# Mutating a nanobody against a MarR-type protein

The target is an HTH marR-type domain-containing protein from Bacilli: MSLYEQVKRINEAEYTINRLVFKHYKQYLNSGITTQQAVLLDIVYLLKRITVGEIAIEMNISSSAVSQLIAKLEKKQYIKREVNPQNRREVFITLDDKGMEYFKKQDYVEQQVADKIYSKLSSIEIDELERIVNKLREIAMKEL

The starting nanobody, numbered sequentially like the target: EVQLVESGGGLVQAGGSLRLSCVASGISLSYHAIAWYRQPPGNERDWVATIYDDITRLADSVKGRFTVSRDNAKNTLYLQMNSLEPEDTATYYCWDRQRDIWGQGTLVTVSS

Every structure and binding effect described here is a computational prediction, not a measurement.

## 1. Positions 52, 54 and 97

Mutating the nanobody's tyrosine 52 to phenylalanine, aspartate 54 to glycine and arginine 97 to glycine is predicted to impair binding. In the parent, Tyr52 rests against target Leu46 and Leu47 and hydrogen-bonds to Glu58, while Asp54 and Arg97 form salt bridges with target Arg137 and Glu54, respectively. The mutations remove all these polar groups, and the variant has no reliable pose. The starting design remains the parent.

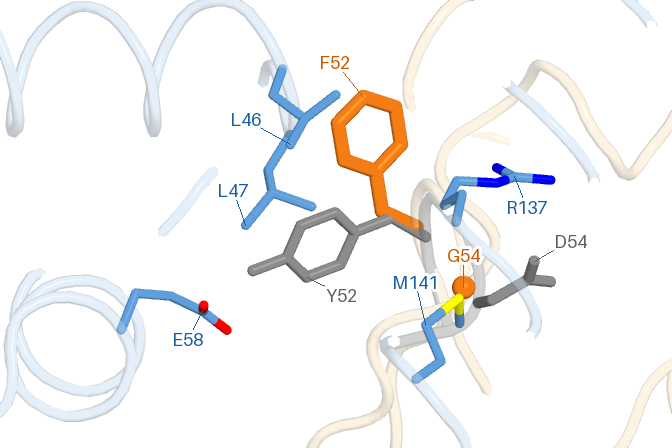
Tyrosine 52 to phenylalanine and aspartate 54 to glycine, overlaid on the parent's pose, with old side chains gray, new ones orange and target Leu46, Leu47, Glu58, Arg137 and Met141 blue. Only one of the repeated predictions is pictured each time, with dashes for its possible hydrogen bonds; some don't hold up in repeat predictions, and the text doesn't count them.

## 2. Positions 52 and 53

Tyrosine 52 to glycine with aspartate 53 to histidine gives a poorer predicted binder. Glycine has no ring to cover the target's leucines, and histidine lacks the negative charge that pairs Asp53 with target Arg137. Either loss could explain why the model cannot place this variant with confidence.

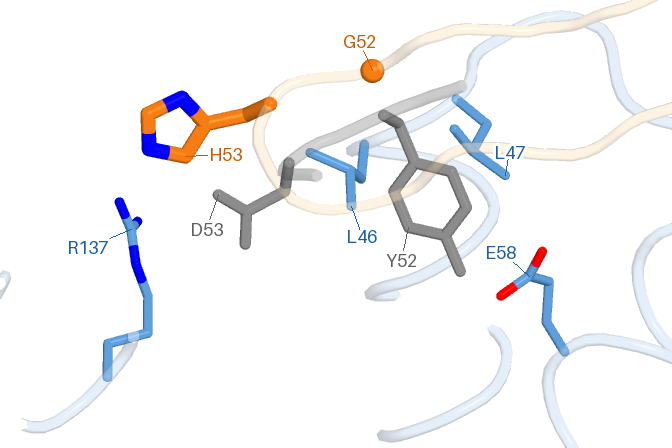
Tyrosine 52 to glycine and aspartate 53 to histidine, near target Leu46, Leu47, Glu58 and Arg137.

## 3. Positions 34, 54 and 57

Changing isoleucine 34 to leucine, aspartate 54 to glycine and arginine 57 to leucine is predicted to improve binding, and this variant becomes the parent. Leu57 trades a salt bridge with target Glu58 for packing against that residue and target Ile57. Gly54 gives up the bridge to target Arg137, and position 34 stays off the interface.

Nearby, the binder's Thr50 gains a hydrogen bond to target Glu54, though its Tyr37 loses one to target Glu90. Nonpolar packing may be worth more here than exposed charge pairs.

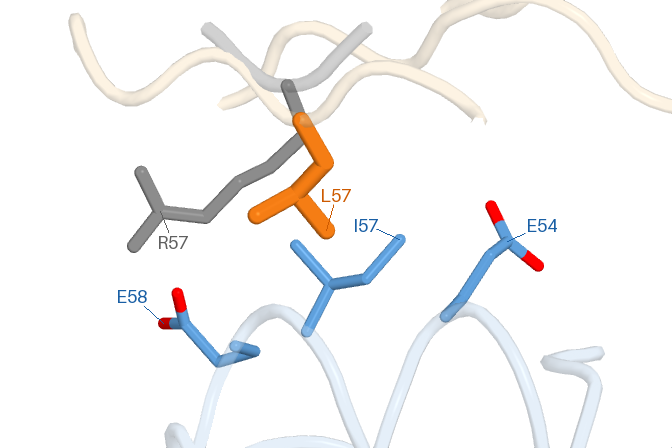
Arginine 57 to leucine, beside target Glu54, Ile57 and Glu58.

## 4. Positions 29 and 97

With leucine 29 to isoleucine and arginine 97 to lysine, predicted binding improves, and both carry forward. Position 29 has no steady contact before or after. Lys97, in CDR3, keeps the salt bridge to target Glu54 and a backbone hydrogen bond to Arg49, and now bonds to the target backbone at Leu47 and Lys48. Its compact charged tip may fit this helix end better than arginine's broad one.

Elsewhere, the binder's Tyr37 regains its bond to target Glu90, while its Tyr52 loses the one to target Glu58.

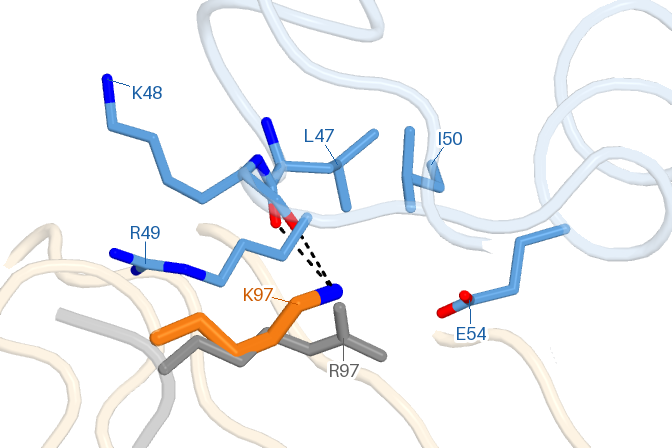
Arginine 97 to lysine, among target Leu47, Lys48, Arg49, Ile50 and Glu54.

## 5. Positions 30 and 99

Serine 30 to lysine plus arginine 99 to asparagine makes a better predicted binder, which takes over as parent. Neither old residue holds a steady contact. Asn99 only grazes target Arg49, and Lys30 sits near the like-charged target Arg137, normally a liability. These contacts do not explain the gain.

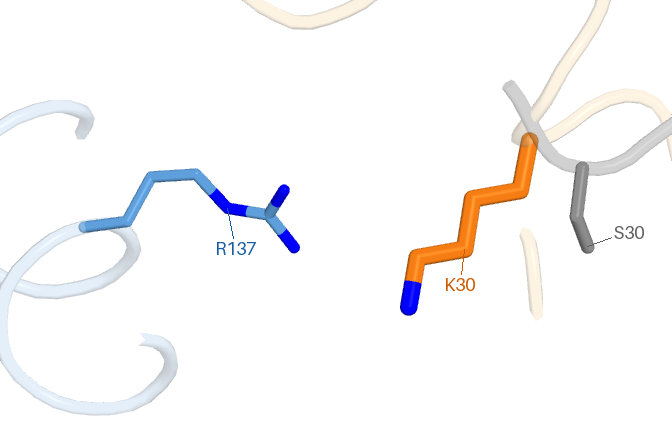
Serine 30 to lysine, near target Arg137.

## 6. Positions 30, 52 and 58

Lysine 30 to arginine, tyrosine 52 to phenylalanine and leucine 58 to asparagine together are predicted to impair binding. Arg30 stays clear of target Arg137, Phe52 still covers target Leu46 and Leu47, and Asn58 brushes target Ile57 as leucine does. The contacts offer no clear cause, and the parent stays.

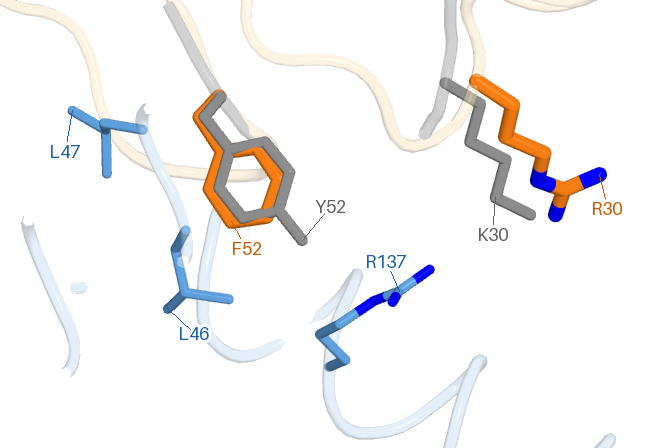
Tyrosine 52 to phenylalanine and lysine 30 to arginine, with target Leu46, Leu47 and Arg137.

## 7. Positions 52 and 97

Tyrosine 52 to glutamine with lysine 97 to methionine yields a much poorer predicted binder, without a dependable pose. Methionine is about as long as lysine, but it cannot pair with target Glu54 or donate side-chain hydrogen bonds to the target backbone. Glutamine, meanwhile, puts a polar amide where a ring meets leucines. Both changes plausibly hurt.

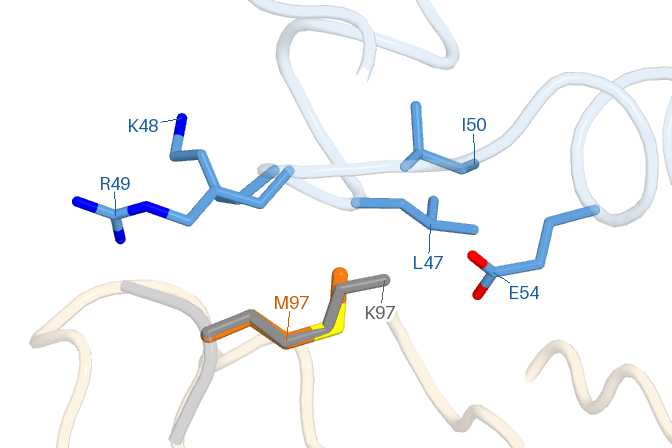
Lysine 97 to methionine, overlaid on the parent's pose by target Leu47, Lys48, Arg49 and Glu54.

## 8. Positions 54, 58 and 98

Mutating glycine 54 to tyrosine, leucine 58 to tyrosine and glutamine 98 to asparagine is predicted to improve binding, so this is the new parent. Where glycine hardly reaches target Met141, Tyr54 lies against both it and Arg137. An aromatic ring suits methionine's nonpolar side chain and arginine's flat face.

Tyr58 still just brushes target Ile57, and Asn98 keeps glutamine's contact with target Lys48. The binder's Lys30 also no longer crowds target Arg137. The ring at 54 is the likeliest contributor, though it is not tested alone.

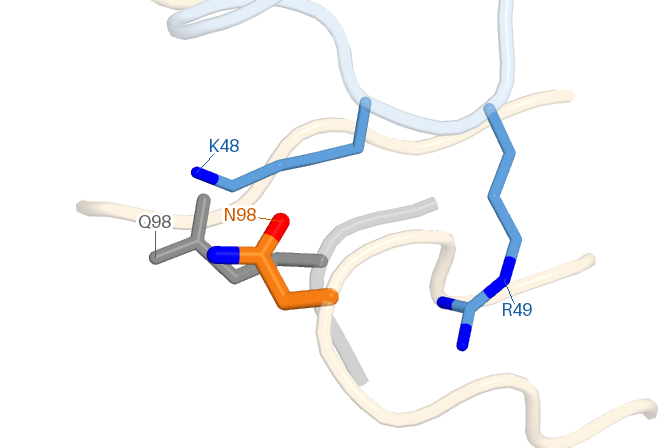
Glutamine 98 to asparagine, beside target Lys48 and Arg49.

## 9. Positions 50, 52 and 57

Predicted binding is sharply impaired by threonine 50 to asparagine, tyrosine 52 to glutamate and leucine 57 to phenylalanine. No trustworthy pose emerges, so any explanation rests on the parent. Glu52 would bring a charge to the target's leucines, close to its acidic Glu58. The larger Asn50 and Phe57 might also disturb the fit around target Glu54.

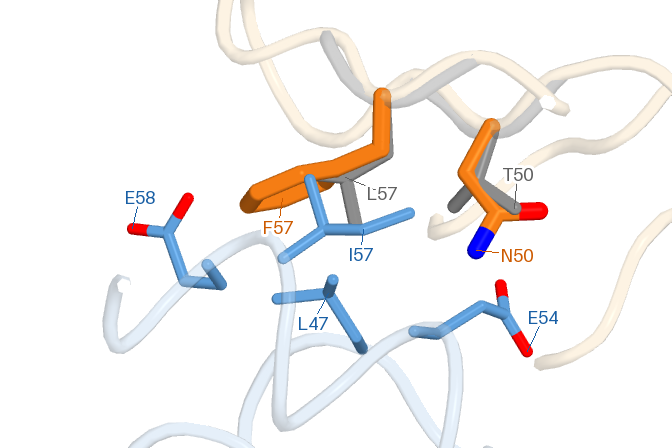
Leucine 57 to phenylalanine and threonine 50 to asparagine, overlaid on the parent's pose near target Leu47, Glu54, Ile57 and Glu58.

## 10. Positions 52 and 54

Tyrosine 52 to alanine and tyrosine 54 to glycine make a poorer predicted binder. Ala52 reaches target Leu47 but not Leu46, and Gly54 keeps only a faint touch on target Met141. The binder's Ile55 picks up Leu46, while its Lys97 loses the bond to the backbone of target Lys48. The small residues probably leave too much surface uncovered.

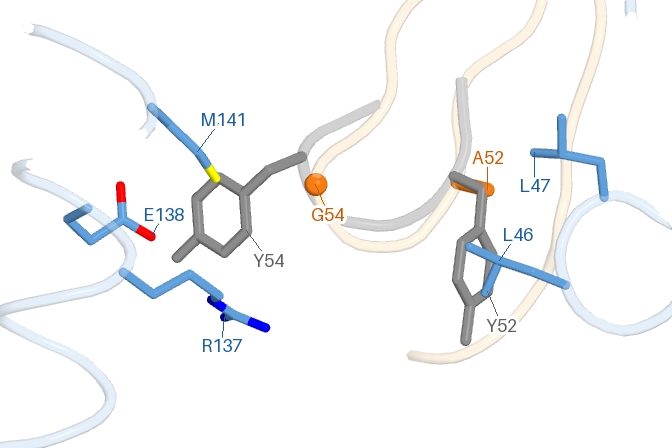
Tyrosine 52 to alanine and tyrosine 54 to glycine, facing target Leu46, Leu47, Arg137 and Met141.

## 11. Positions 57 and 98

Reverting leucine 57 to arginine while changing asparagine 98 to threonine is predicted to impair binding severely. Thr98 still contacts target Lys48. Arg57 restores the salt bridge to target Glu58, but leucine's packing on target Glu54, Ile57 and Glu58 disappears. The binder's framework Trp47 also loses its hold on target Glu54 and Ile57. As in step 3, this helix seems to favor packing at position 57 over a charge pair.

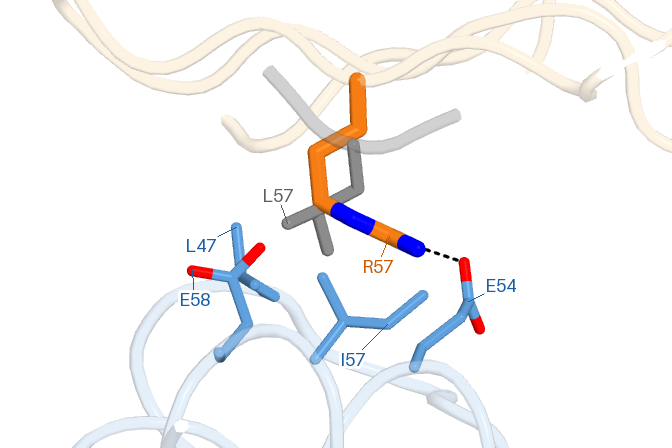
Leucine 57 to arginine, against target Leu47, Glu54, Ile57 and Glu58.

## 12. Positions 52, 54 and 55

The combination of tyrosine 52 to leucine, tyrosine 54 to tryptophan and isoleucine 55 to lysine is a far poorer predicted binder. Leu52 and Trp54 touch the same target residues as the tyrosines. Lys55 gains a salt bridge to target Glu58 but gives up isoleucine's contact with target Leu47. The binder's Asp53 also loses its bridge to target Arg137, perhaps because the bulky tryptophan next door shifts the loop.

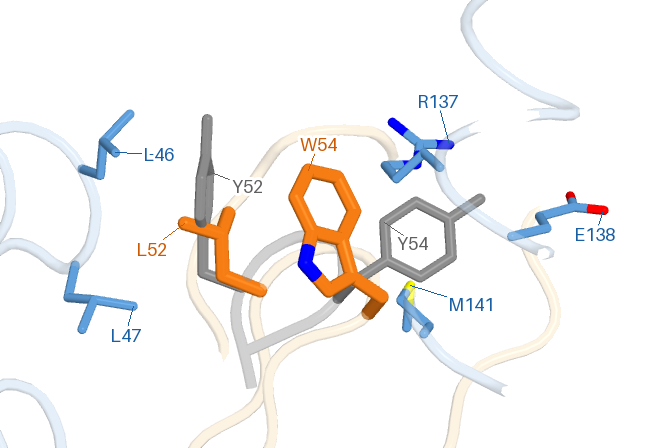
Tyrosine 54 to tryptophan and tyrosine 52 to leucine, with target Leu46, Leu47, Arg137 and Met141.

## 13. Positions 54 and 100

Tyrosine 54 to leucine with aspartate 100 to glutamate is predicted to impair binding. The longer Glu100 adds a salt bridge to target Arg49, but Leu54 leaves target Arg137, packing on Glu138 and Met141 instead. The binder's Ile55 comes away from target Leu47 and Glu58, and its Lys97 swaps a bond to the target backbone at Leu47 for one at Arg49. The lost packing appears to outweigh the new charge pair.

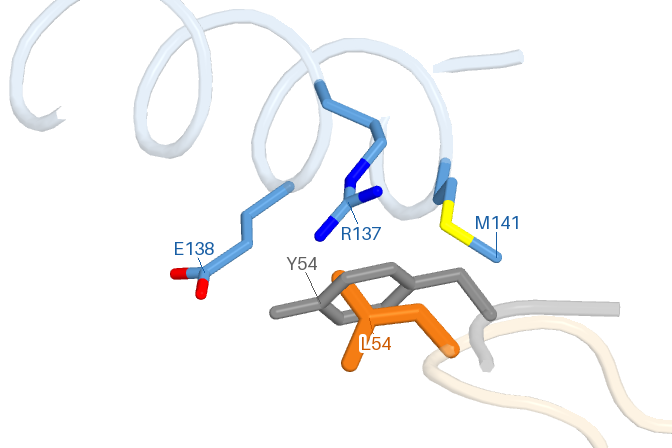
Tyrosine 54 to leucine, by target Arg137, Glu138 and Met141.

## 14. Positions 50 and 98

Threonine 50 to valine and asparagine 98 to aspartate produce a much poorer predicted binder. Asp98 forms a salt bridge with target Lys48. Valine matches threonine's shape but lacks its hydroxyl, so the hydrogen bond to target Glu54 goes. The binder's Lys97 loses its bridge to that glutamate too, and its Ile55 slips off target Glu58. Depriving the target's Glu54 of these polar partners is the likely cost.

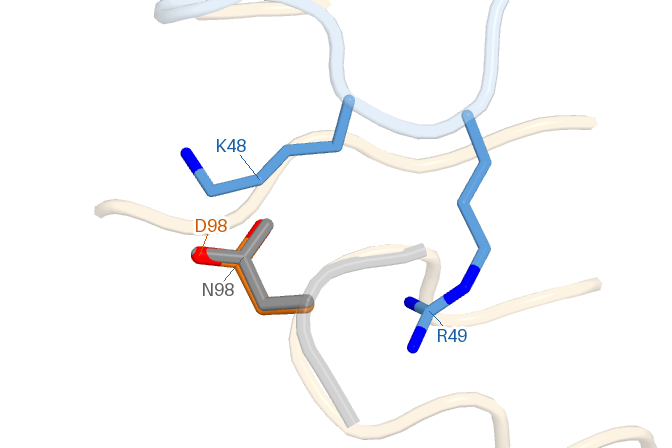
Asparagine 98 to aspartate, next to target Lys48 and Arg49.

## 15. Positions 52, 57 and 97

Changing tyrosine 52 to threonine, leucine 57 to arginine and lysine 97 to arginine is predicted to impair binding greatly, and leaves the pose uncertain. The starting design accommodates both arginines, but with Tyr52 in place. Losing that ring's cover of target Leu46 and Leu47, along with Leu57's packing, may be too much.

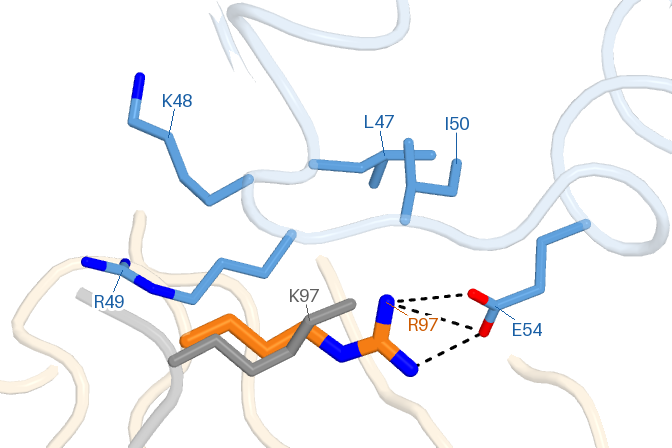
Lysine 97 to arginine, with target Leu47, Lys48, Arg49 and Glu54.

## 16. Positions 53, 58 and 100

Aspartate 53 to tyrosine, tyrosine 58 to asparagine and aspartate 100 to asparagine give a far poorer predicted binder that cannot be reliably placed. In the parent, Asp53 pairs with target Arg137 and Asp100 lies against target Arg49, while Tyr58 is peripheral. Removing the acids that face these arginines is a plausible cause.

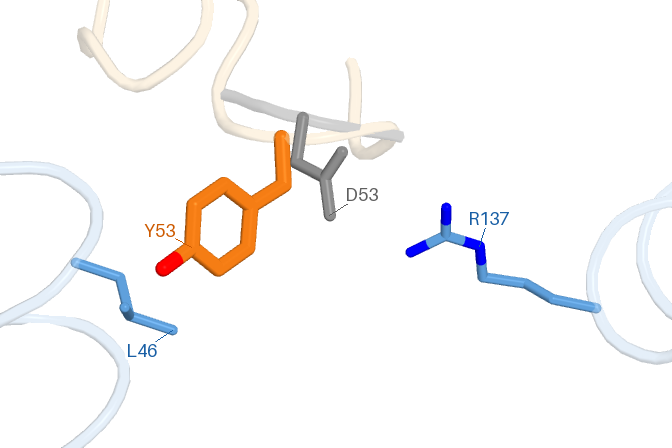
Aspartate 53 to tyrosine, overlaid on the parent's pose near target Leu46 and Arg137.

## What this target wants

The best design comes from step 8 and also carries the mutations of steps 3, 4 and 5. It is a far better predicted binder than the start, with a confidently modelled interface.

Its sequence: EVQLVESGGGLVQAGGSLRLSCVASGISIKYHALAWYRQPPGNERDWVATIYDYITLYADSVKGRFTVSRDNAKNTLYLQMNSLEPEDTATYYCWDKNNDIWGQGTLVTVSS

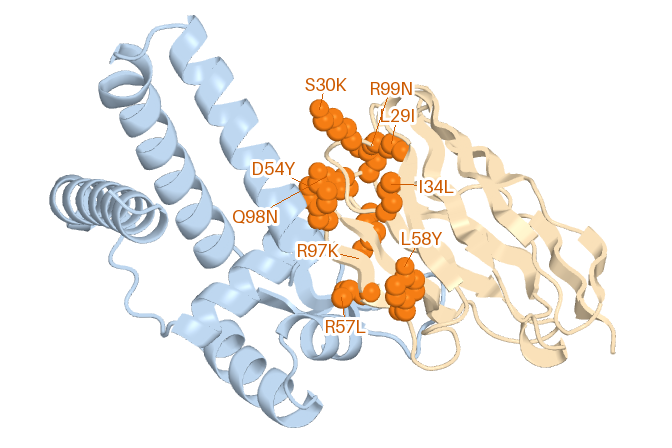
The final complex, with the target pale blue, the nanobody pale orange and side chains that differ from the start as orange spheres.

The predictions favor close packing by CDR2: Tyr52 on target Leu46 and Leu47, Tyr54 on target Arg137 and Met141, and aliphatic Ile55 and Leu57 beside target Glu58. Every variant that replaces Tyr52 fares worse, though each carries other mutations too.

They also favor polar partners for the target's Glu54: the binder's Trp47, the hydroxyl of Thr50 and the amine of Lys97, which also reaches the target backbone. An acid at binder position 53 suits target Arg137. The binder's Trp95 and Asp100 cover target Arg49, while framework Tyr37, Glu44, Arg45 and Trp102 meet the target loop from Gln86 to Glu90.

The predictions argue against shrinking the rings at 52 and 54, removing the charges at 53 and 97, or chasing salt bridges at the expense of existing contacts. Variants that add a bridge at binder position 55, 57, 98 or 100 all lose contacts elsewhere and are poorer predicted binders.